A tyrosine on the N-terminal strand is the landmark of this site, which also takes in neighbouring strands, loops and a charged stretch of helix. The target is an AlpA family transcriptional regulator from Gammaproteobacteria, possibly a single domain of it, and the binder is a 123-residue nanobody.

Target sequence: MVAYYSTQDLCDRFRCSSRTLFRRMKRAVNPFPAPCMKHVGSFNLWDSEVVLRWEQRERERCAFVG

Starting nanobody: EVQLVESGGGLVQPGGSLRLSCAASGFTISSYDMGWFRQAPGQEREFVALIEADDGRTDYSDSARGRFTISRDNAKNTVYLQMNSLKPEDTGVYFCAALKILRGGHPSIKFYWGQGTQVTVSS

The predicted pose of the binder on its target:
């Protein structure tokens, strides 16, 4: 069994709007990953490992700078 | 124990047809959204077809629509993918999946994947 995040899951996880989420996908520094599967029914899906690795990079980036 | 076993793949000429089967055990297929996905070497797995739990509504990727038909036989606990007018770009490993949405869980989308069956479309 493999787990995937939906857009709503990510909005809930990061406490942000979908607009903010998609803006993060477009930024130059550590862009939020693209969904690994699109249009599965009404869902875009993100691989949970990819999202968690992005979070780790974001935490390390912020800690290292600050 | 949830198991999905695909079969029916093989080598076929362009324009040919294949019927894939996905035998499920450990759960009732009508209770899950069931789907077919495919993966060519060096590419990400892509959606092909979905049949929804309960009422059996279907959806297809743009590349599959009009050529492929997903269906299920609840008595045999089996999902099928009828593939017609096959093209070389349809070549890849085809995976059956059962999708479960977990209320309150994050991540909320759980997939049970089969092992896959190879489809090769070549002259």
């Amino acid at each position: 069994m493999v787990a995937y995040y939906s857009t709503q899951d990510l909005c809930d996880r990061f406490r942000c709007s979908s607009r903010t989420l998609f803006r993060r996908m477009k930024r130059a520094v550590n862009p939020f990953p693209a969904p690994c599967m699109k249009h599965v029914g009404s869902f875009n899906l993100w691989d949970s490992e990819v999202v968690l690795r992005w979070e780790q990079r974001e935490r390390e980036r912020c800690a290292f700078v600050g | 124990e949830v198991q999905l076993v695909e079969s029916g793949g093989g080598l076929v000429q362009p324009g040919g047809s294949l019927r894939l089967s996905c035998a499920a055990s450990g759960f009732t297929i009508s209770s899950y959204d069931m789907g077919w996905f495919r993966q060519a070497p060096g590419q990400e797995r892509e959606f092909v077809a979905l049949i929804e739990a309960d009422d059996g509504r279907t959806d297809y990727s743009d590349s599959a629509r009009g050529r492929f038909t997903i269906s299920r036989d609840n008595a045999k606990n089996t999902v099928y993918l009828q593939m017609n007018s096959l093209k070389p770009e349809d070549t890849g490993v085809y995976f059956c999946a059962a999708l479960k949405i977990l209320r309150g869980g994050h991540p909320s989308i759980k997939f049970y994947w089969g092992q896959g069956t190879q489809v090769t479309v070549s002259s």

All structures and effects here are computed rather than measured, with each outcome drawn from a comparison of modelled interfaces. Numbering runs sequentially along each chain and follows no antibody scheme. Each variant is built on the incumbent, the best design so far. Initially that is the starting nanobody, which cannot be placed reliably on the target.

H106Y with S108D, both in CDR3, gives lower predicted affinity. The pair adds a larger ring and a negative charge to the loop, but neither design docks convincingly, so no contact explains the decline.

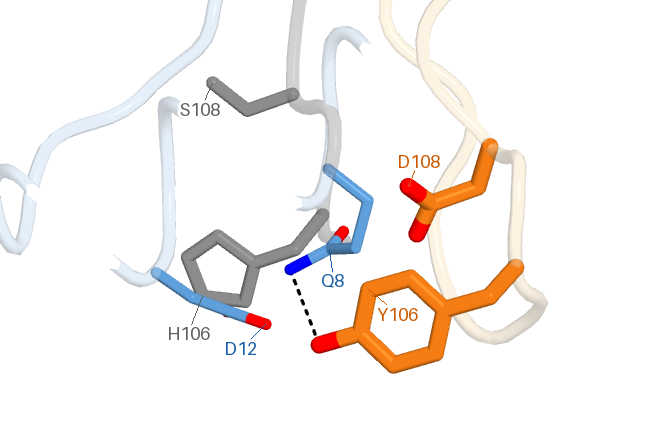
H106Y and S108D near target Gln8 and Asp12, with old side chains in gray, new ones in orange and target residues in blue. Dashes in these pictures mark polar contacts in a single prediction; the discussion ignores those that don't recur across predictions.

P107G and Y112R together are expected to hurt. They loosen the CDR3 backbone and trade an aromatic ring for a positive charge, while the binding mode remains undefined.

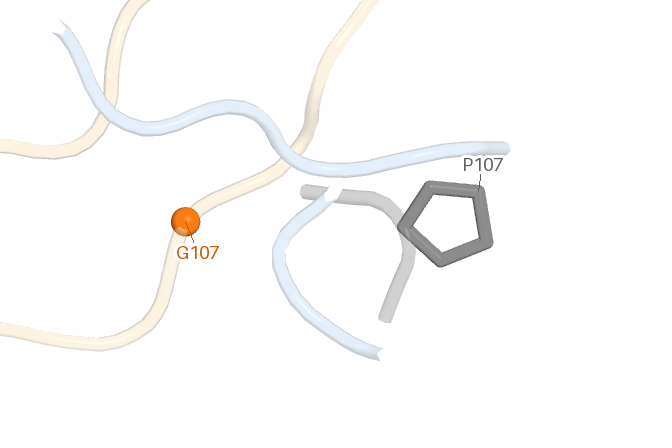
P107G, with no target residue close enough to be drawn.

With L50Y in CDR2 and I101L and H106N in CDR3, predicted affinity is about the same. The nanobody's placement is still uncertain, and the mutations are not kept.

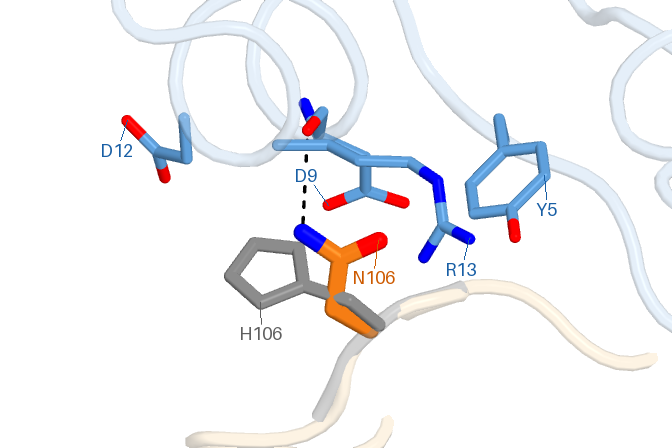
H106N beside target Tyr5, Asp9, Asp12 and Arg13.

P107F plus Y112L is predicted to be damaging. Both variants that replace binder Pro107 and Tyr112 fare worse, hinting that at least one is worth keeping, though there is no dependable geometry to say why.

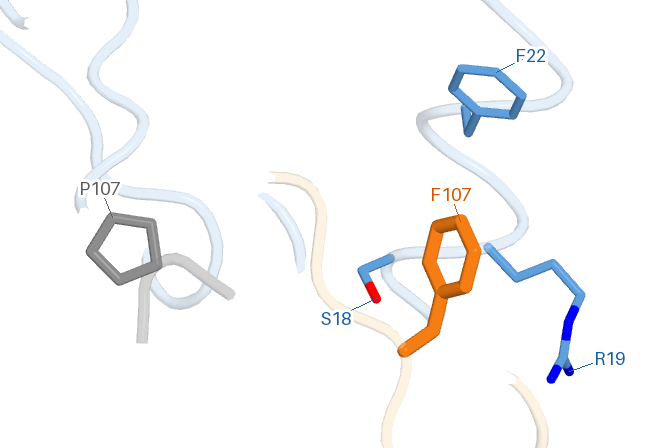
P107F with target Ser18, Arg19 and Phe22.

I101M and F111W lower predicted affinity. A more flexible side chain and a bulkier ring keep these CDR3 positions hydrophobic, but the complex is too uncertain to interpret. The starting design remains the incumbent.

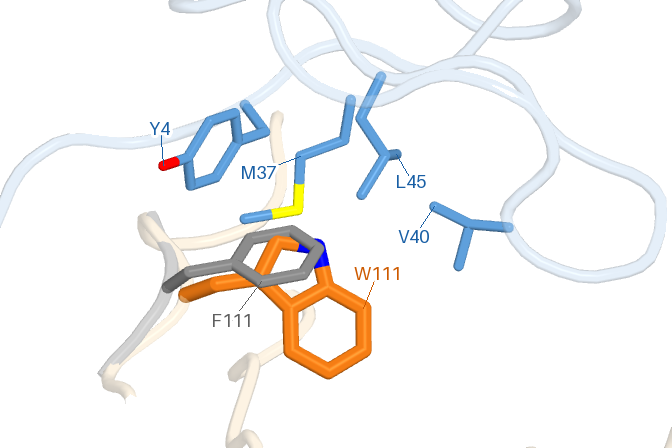
F111W with target Tyr4, Met37, Val40 and Leu45.

S108G with K110N is predicted to be tolerated, without a gain. CDR3 loses a hydroxyl and a positive charge, no clear docking emerges, and the incumbent stays.

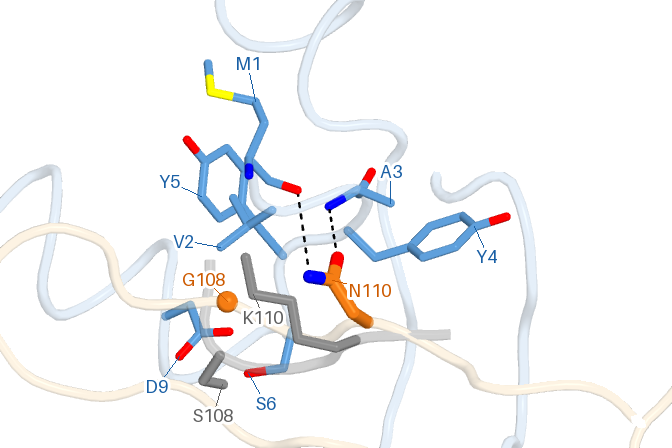
S108G and K110N alongside target Met1 through Ser6 and Asp9.

D59S in CDR2 and F111V in CDR3 give higher predicted affinity, and both are carried forward. A credible binding mode now appears. Binder Val111 forms a main-chain hydrogen bond with target Val2 and rests against target Tyr4, the landmark tyrosine, while binder Ser59 only grazes target Gly41. Valine favors an extended backbone and is smaller than phenylalanine, so it may let CDR3 lie along the target's strand. The two mutations are not tested separately, however.

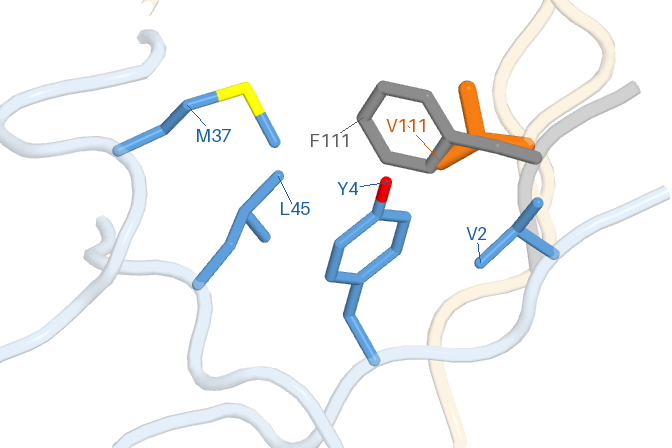
F111V among target Val2, Tyr4, Met37 and Leu45.

E52Y in CDR2, joined by H106I and K110Y in CDR3, is predicted to be advantageous, making this variant the incumbent. Where binder His106 meets only target Asp9, isoleucine also reaches Tyr5 and Asp12. Binder Tyr110 keeps the lysine's contact with target Met1 and adds Ala3. Binder Tyr52 brushes target Gly41 and Ser42, whereas the glutamate has no lasting partner. Broader nonpolar contact along the target's N-terminal segment is a plausible reason for the gain, although no single mutation can claim it.

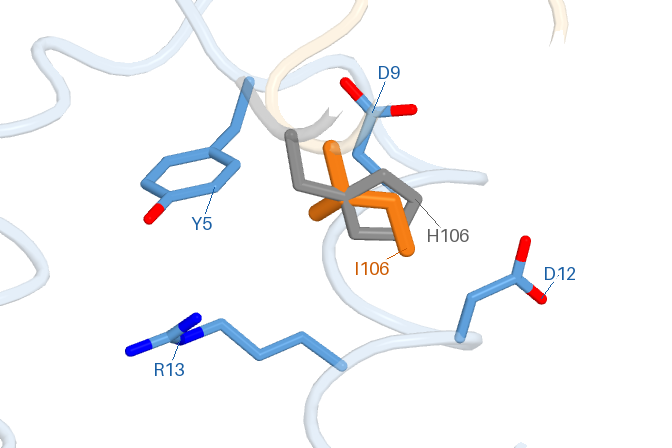
H106I beside target Tyr5, Asp9, Asp12 and Arg13.

I106P combined with V111A is expected to hurt. Binder Pro106 still lies against target Tyr5 and Asp9 but loses Asp12. Binder Ala111 retains the backbone bond to target Val2 but no longer reaches Tyr4. This suggests that backbone pairing benefits from side chains large enough to cover the adjacent surface.

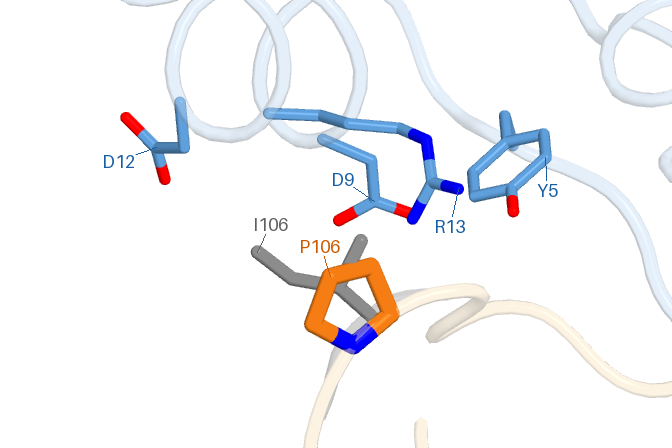
I106P with target Tyr5, Asp9, Asp12 and Arg13.

For S59D, G105R and I106P together, predicted affinity is lower. Restoring aspartate at binder position 59 removes the faint contact with target Gly41, and arginine in CDR3 loses the glycine's light touch on target Asp9. Proline again gives up target Asp12. Any of these small losses could contribute, as could a stiffer loop.

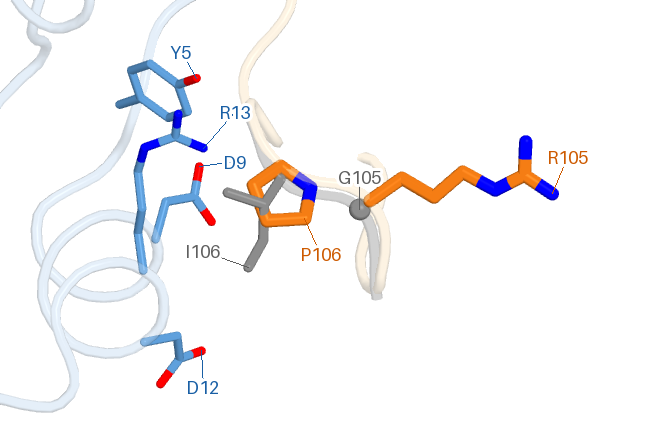
G105R and I106P near target Tyr5, Asp9, Asp12 and Arg13.

D33Y in CDR1 and L102V in CDR3 are expected to help, and both enter the incumbent. Binder Asp33 has no persistent contact, whereas tyrosine just reaches target Phe43, for which a ring is probably a better neighbour than a carboxylate. Binder position 102 stays off the target with either side chain. Elsewhere, binder Leu50 now settles against target Val40, so part of the benefit may come from a small shift in how the nanobody sits.

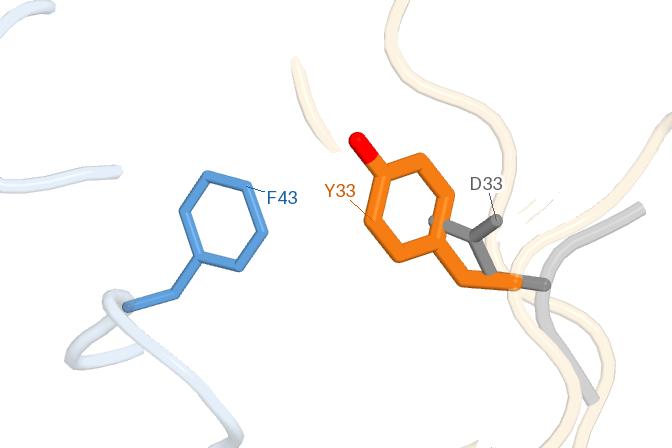
D33Y next to target Phe43.

I106P paired with Y110N is predicted to be severely damaging. In the incumbent, Ile106 covers target Tyr5 and Asp9, and Tyr110 covers target Met1 and Ala3. With both replaced, the nanobody no longer has a well-defined position. Proline at 106 is compatible with docking in earlier variants, which casts suspicion on the loss of the aromatic ring at 110, though the backgrounds differ.

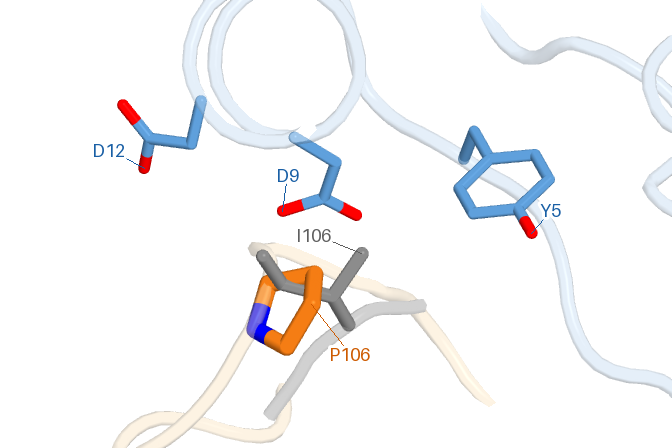
I106P, overlaid on the incumbent's pose, with target Tyr5, Asp9 and Asp12.

I109N and V111Y leave predicted affinity far lower. Binder Ile109 normally pairs its backbone with target Tyr4 and nestles among target Tyr4, Ser6, Phe43 and Leu45, while binder Val111 continues the pairing at target Val2. The variant cannot be docked with confidence. Asparagine is probably too polar for that largely hydrophobic patch, and tyrosine may be too bulky at 111.

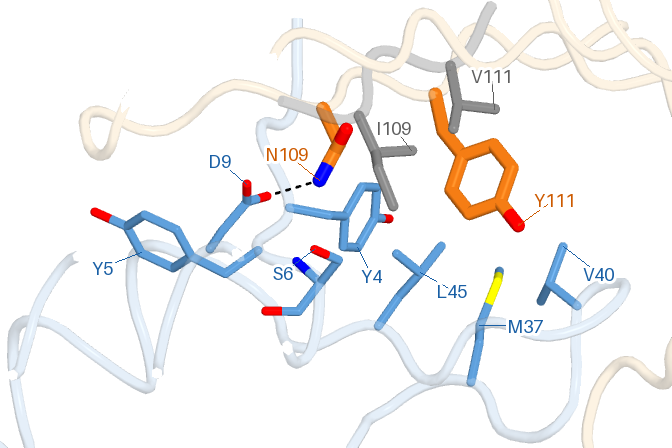
I109N and V111Y with target Tyr4, Tyr5, Ser6, Asp9, Met37, Val40 and Leu45.

D54G and D55S in CDR2, along with S108N in CDR3, are expected to hurt greatly. The contacts do not explain this. Binder Asn108 keeps the serine's hydrogen bonds to target Asp9 and even adds packing there, and binder positions 54 and 55 make no consistent contact before or after. An effect on loop shape or overall charge is possible.

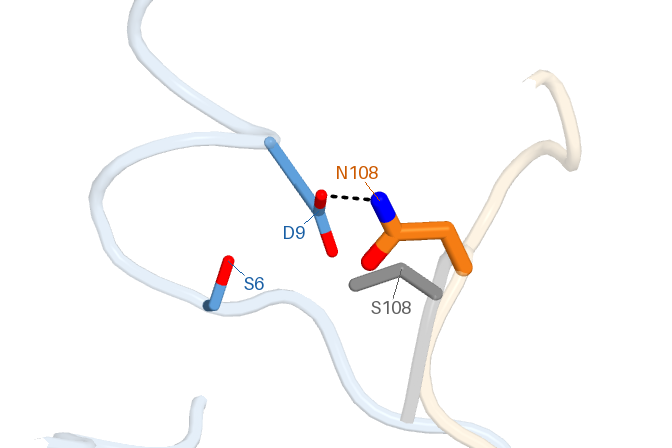
S108N beside target Ser6 and Asp9.

With Y110N and V111K, predicted affinity is much lower. The incumbent's residues lie over target Met1, Ala3 and Tyr4 and bond to the backbone of target Val2, whereas the variant has no trustworthy placement. A short amide and a charged chain seem poor partners for this mostly nonpolar stretch.

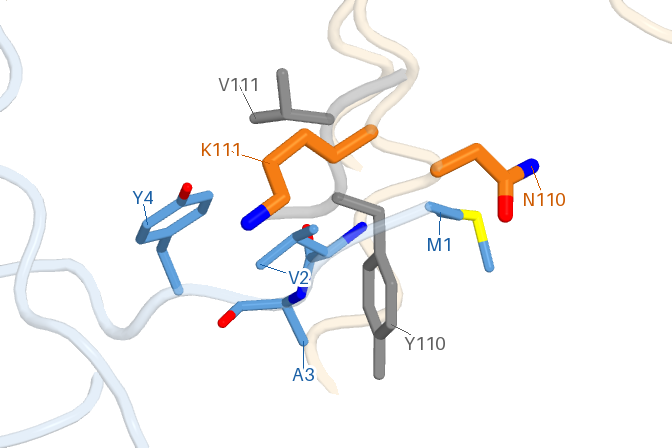
Y110N and V111K, overlaid on the incumbent's pose, with target Met1, Val2, Ala3 and Tyr4.

Y52F with I109P is predicted to be highly damaging, and the binding mode again becomes uncertain. Binder Tyr52 only skims target Gly41 and Ser42, while binder Ile109 is central to the interface. Proline lacks the amide hydrogen used in strand pairing and offers less side chain to bury, so disruption around target Tyr4 is the likelier cause, though it is not isolated.

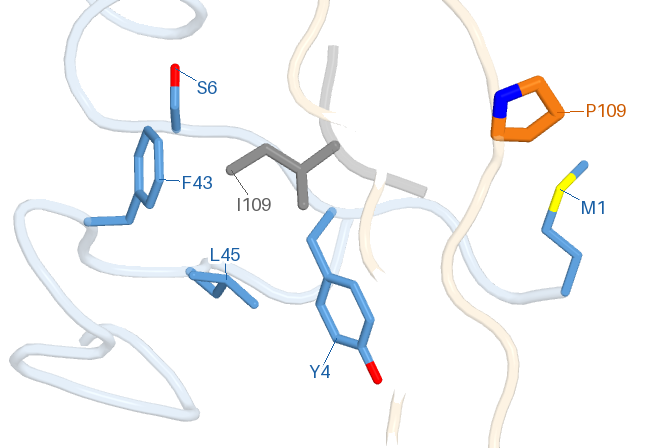
I109P, overlaid on the incumbent's pose, with target Met1, Tyr4, Ser6, Phe43 and Leu45.

I101V and G105R, both in CDR3, give higher predicted affinity and are kept. Binder Val101 leans on target Phe43 as the isoleucine does, and binder Arg105, like the glycine, has only a glancing contact with target Asp9. The visible gain is at binder Tyr33, which now sits against target Phe43. The smaller valine may make room for that ring, but a contribution from the arginine cannot be excluded.

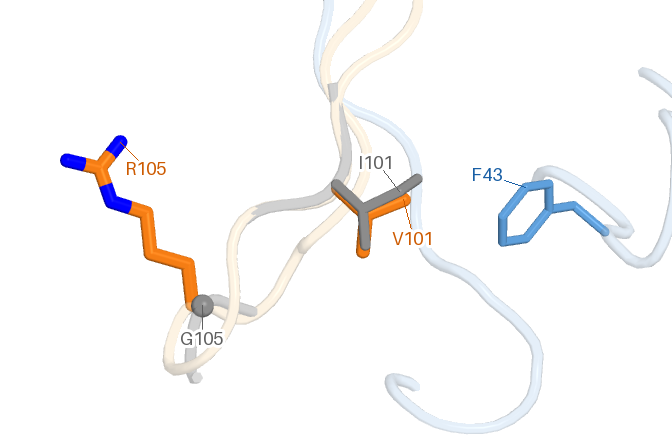
I101V and G105R with target Phe43.

This variant is the best overall, carrying D33Y, E52Y, D59S, I101V, L102V, G105R, H106I, K110Y and F111V. Its predicted affinity is far higher than that of the starting nanobody, and confidence in its modelled interface is moderate.

Final nanobody: EVQLVESGGGLVQPGGSLRLSCAASGFTISSYYMGWFRQAPGQEREFVALIYADDGRTSYSDSARGRFTISRDNAKNTVYLQMNSLKPEDTGVYFCAALKVVRGRIPSIYVYWGQGTQVTVSS

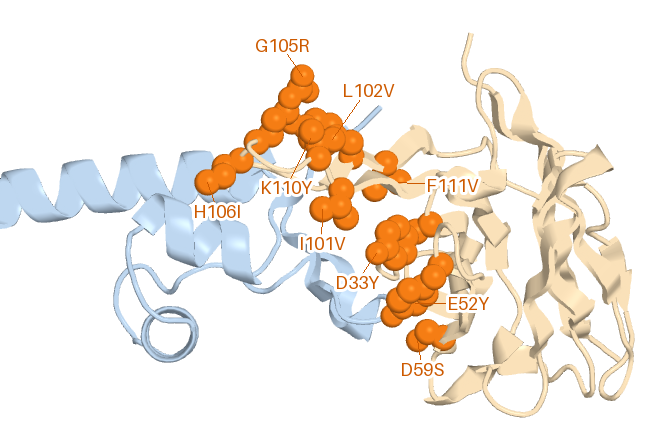
The whole final complex, with the target in pale blue, the binder in pale orange and side chains that differ from the start as orange spheres.

The predictions favor a binder whose CDR3 runs along the target's N-terminal strand, with backbone hydrogen bonds from binder Ile109 to target Tyr4 and from binder Val111 to target Val2. Branched hydrophobic side chains of moderate size appear to suit both positions, with an aromatic residue between them at 110 to cover target Met1 and Ala3. Nearby, the preferred design has isoleucine at 106 against target Tyr5 and Asp9, proline at 107 over target Ala3, Tyr4 and Tyr5, and serine at 108 hydrogen-bonded to target Asp9. Binder Tyr112 adds further cover for target Met1.

Around this strand, the models favor aromatic and aliphatic support. Binder Tyr33 and Val101 share target Phe43, while binder Leu50 and framework Phe37 and Phe47 gather around target Val40. The binder's framework Trp113 lies against target Val2 and Met37 and hydrogen-bonds to target Tyr4.

The predictions disfavor variants with proline at binder position 106 or 109, asparagine at 108 or 109 or in place of Tyr110, and a tiny, charged or bulky aromatic residue at 111. Because every mutation is made alongside others, these preferences are firmer for the CDR3 segment as a whole than for any single position.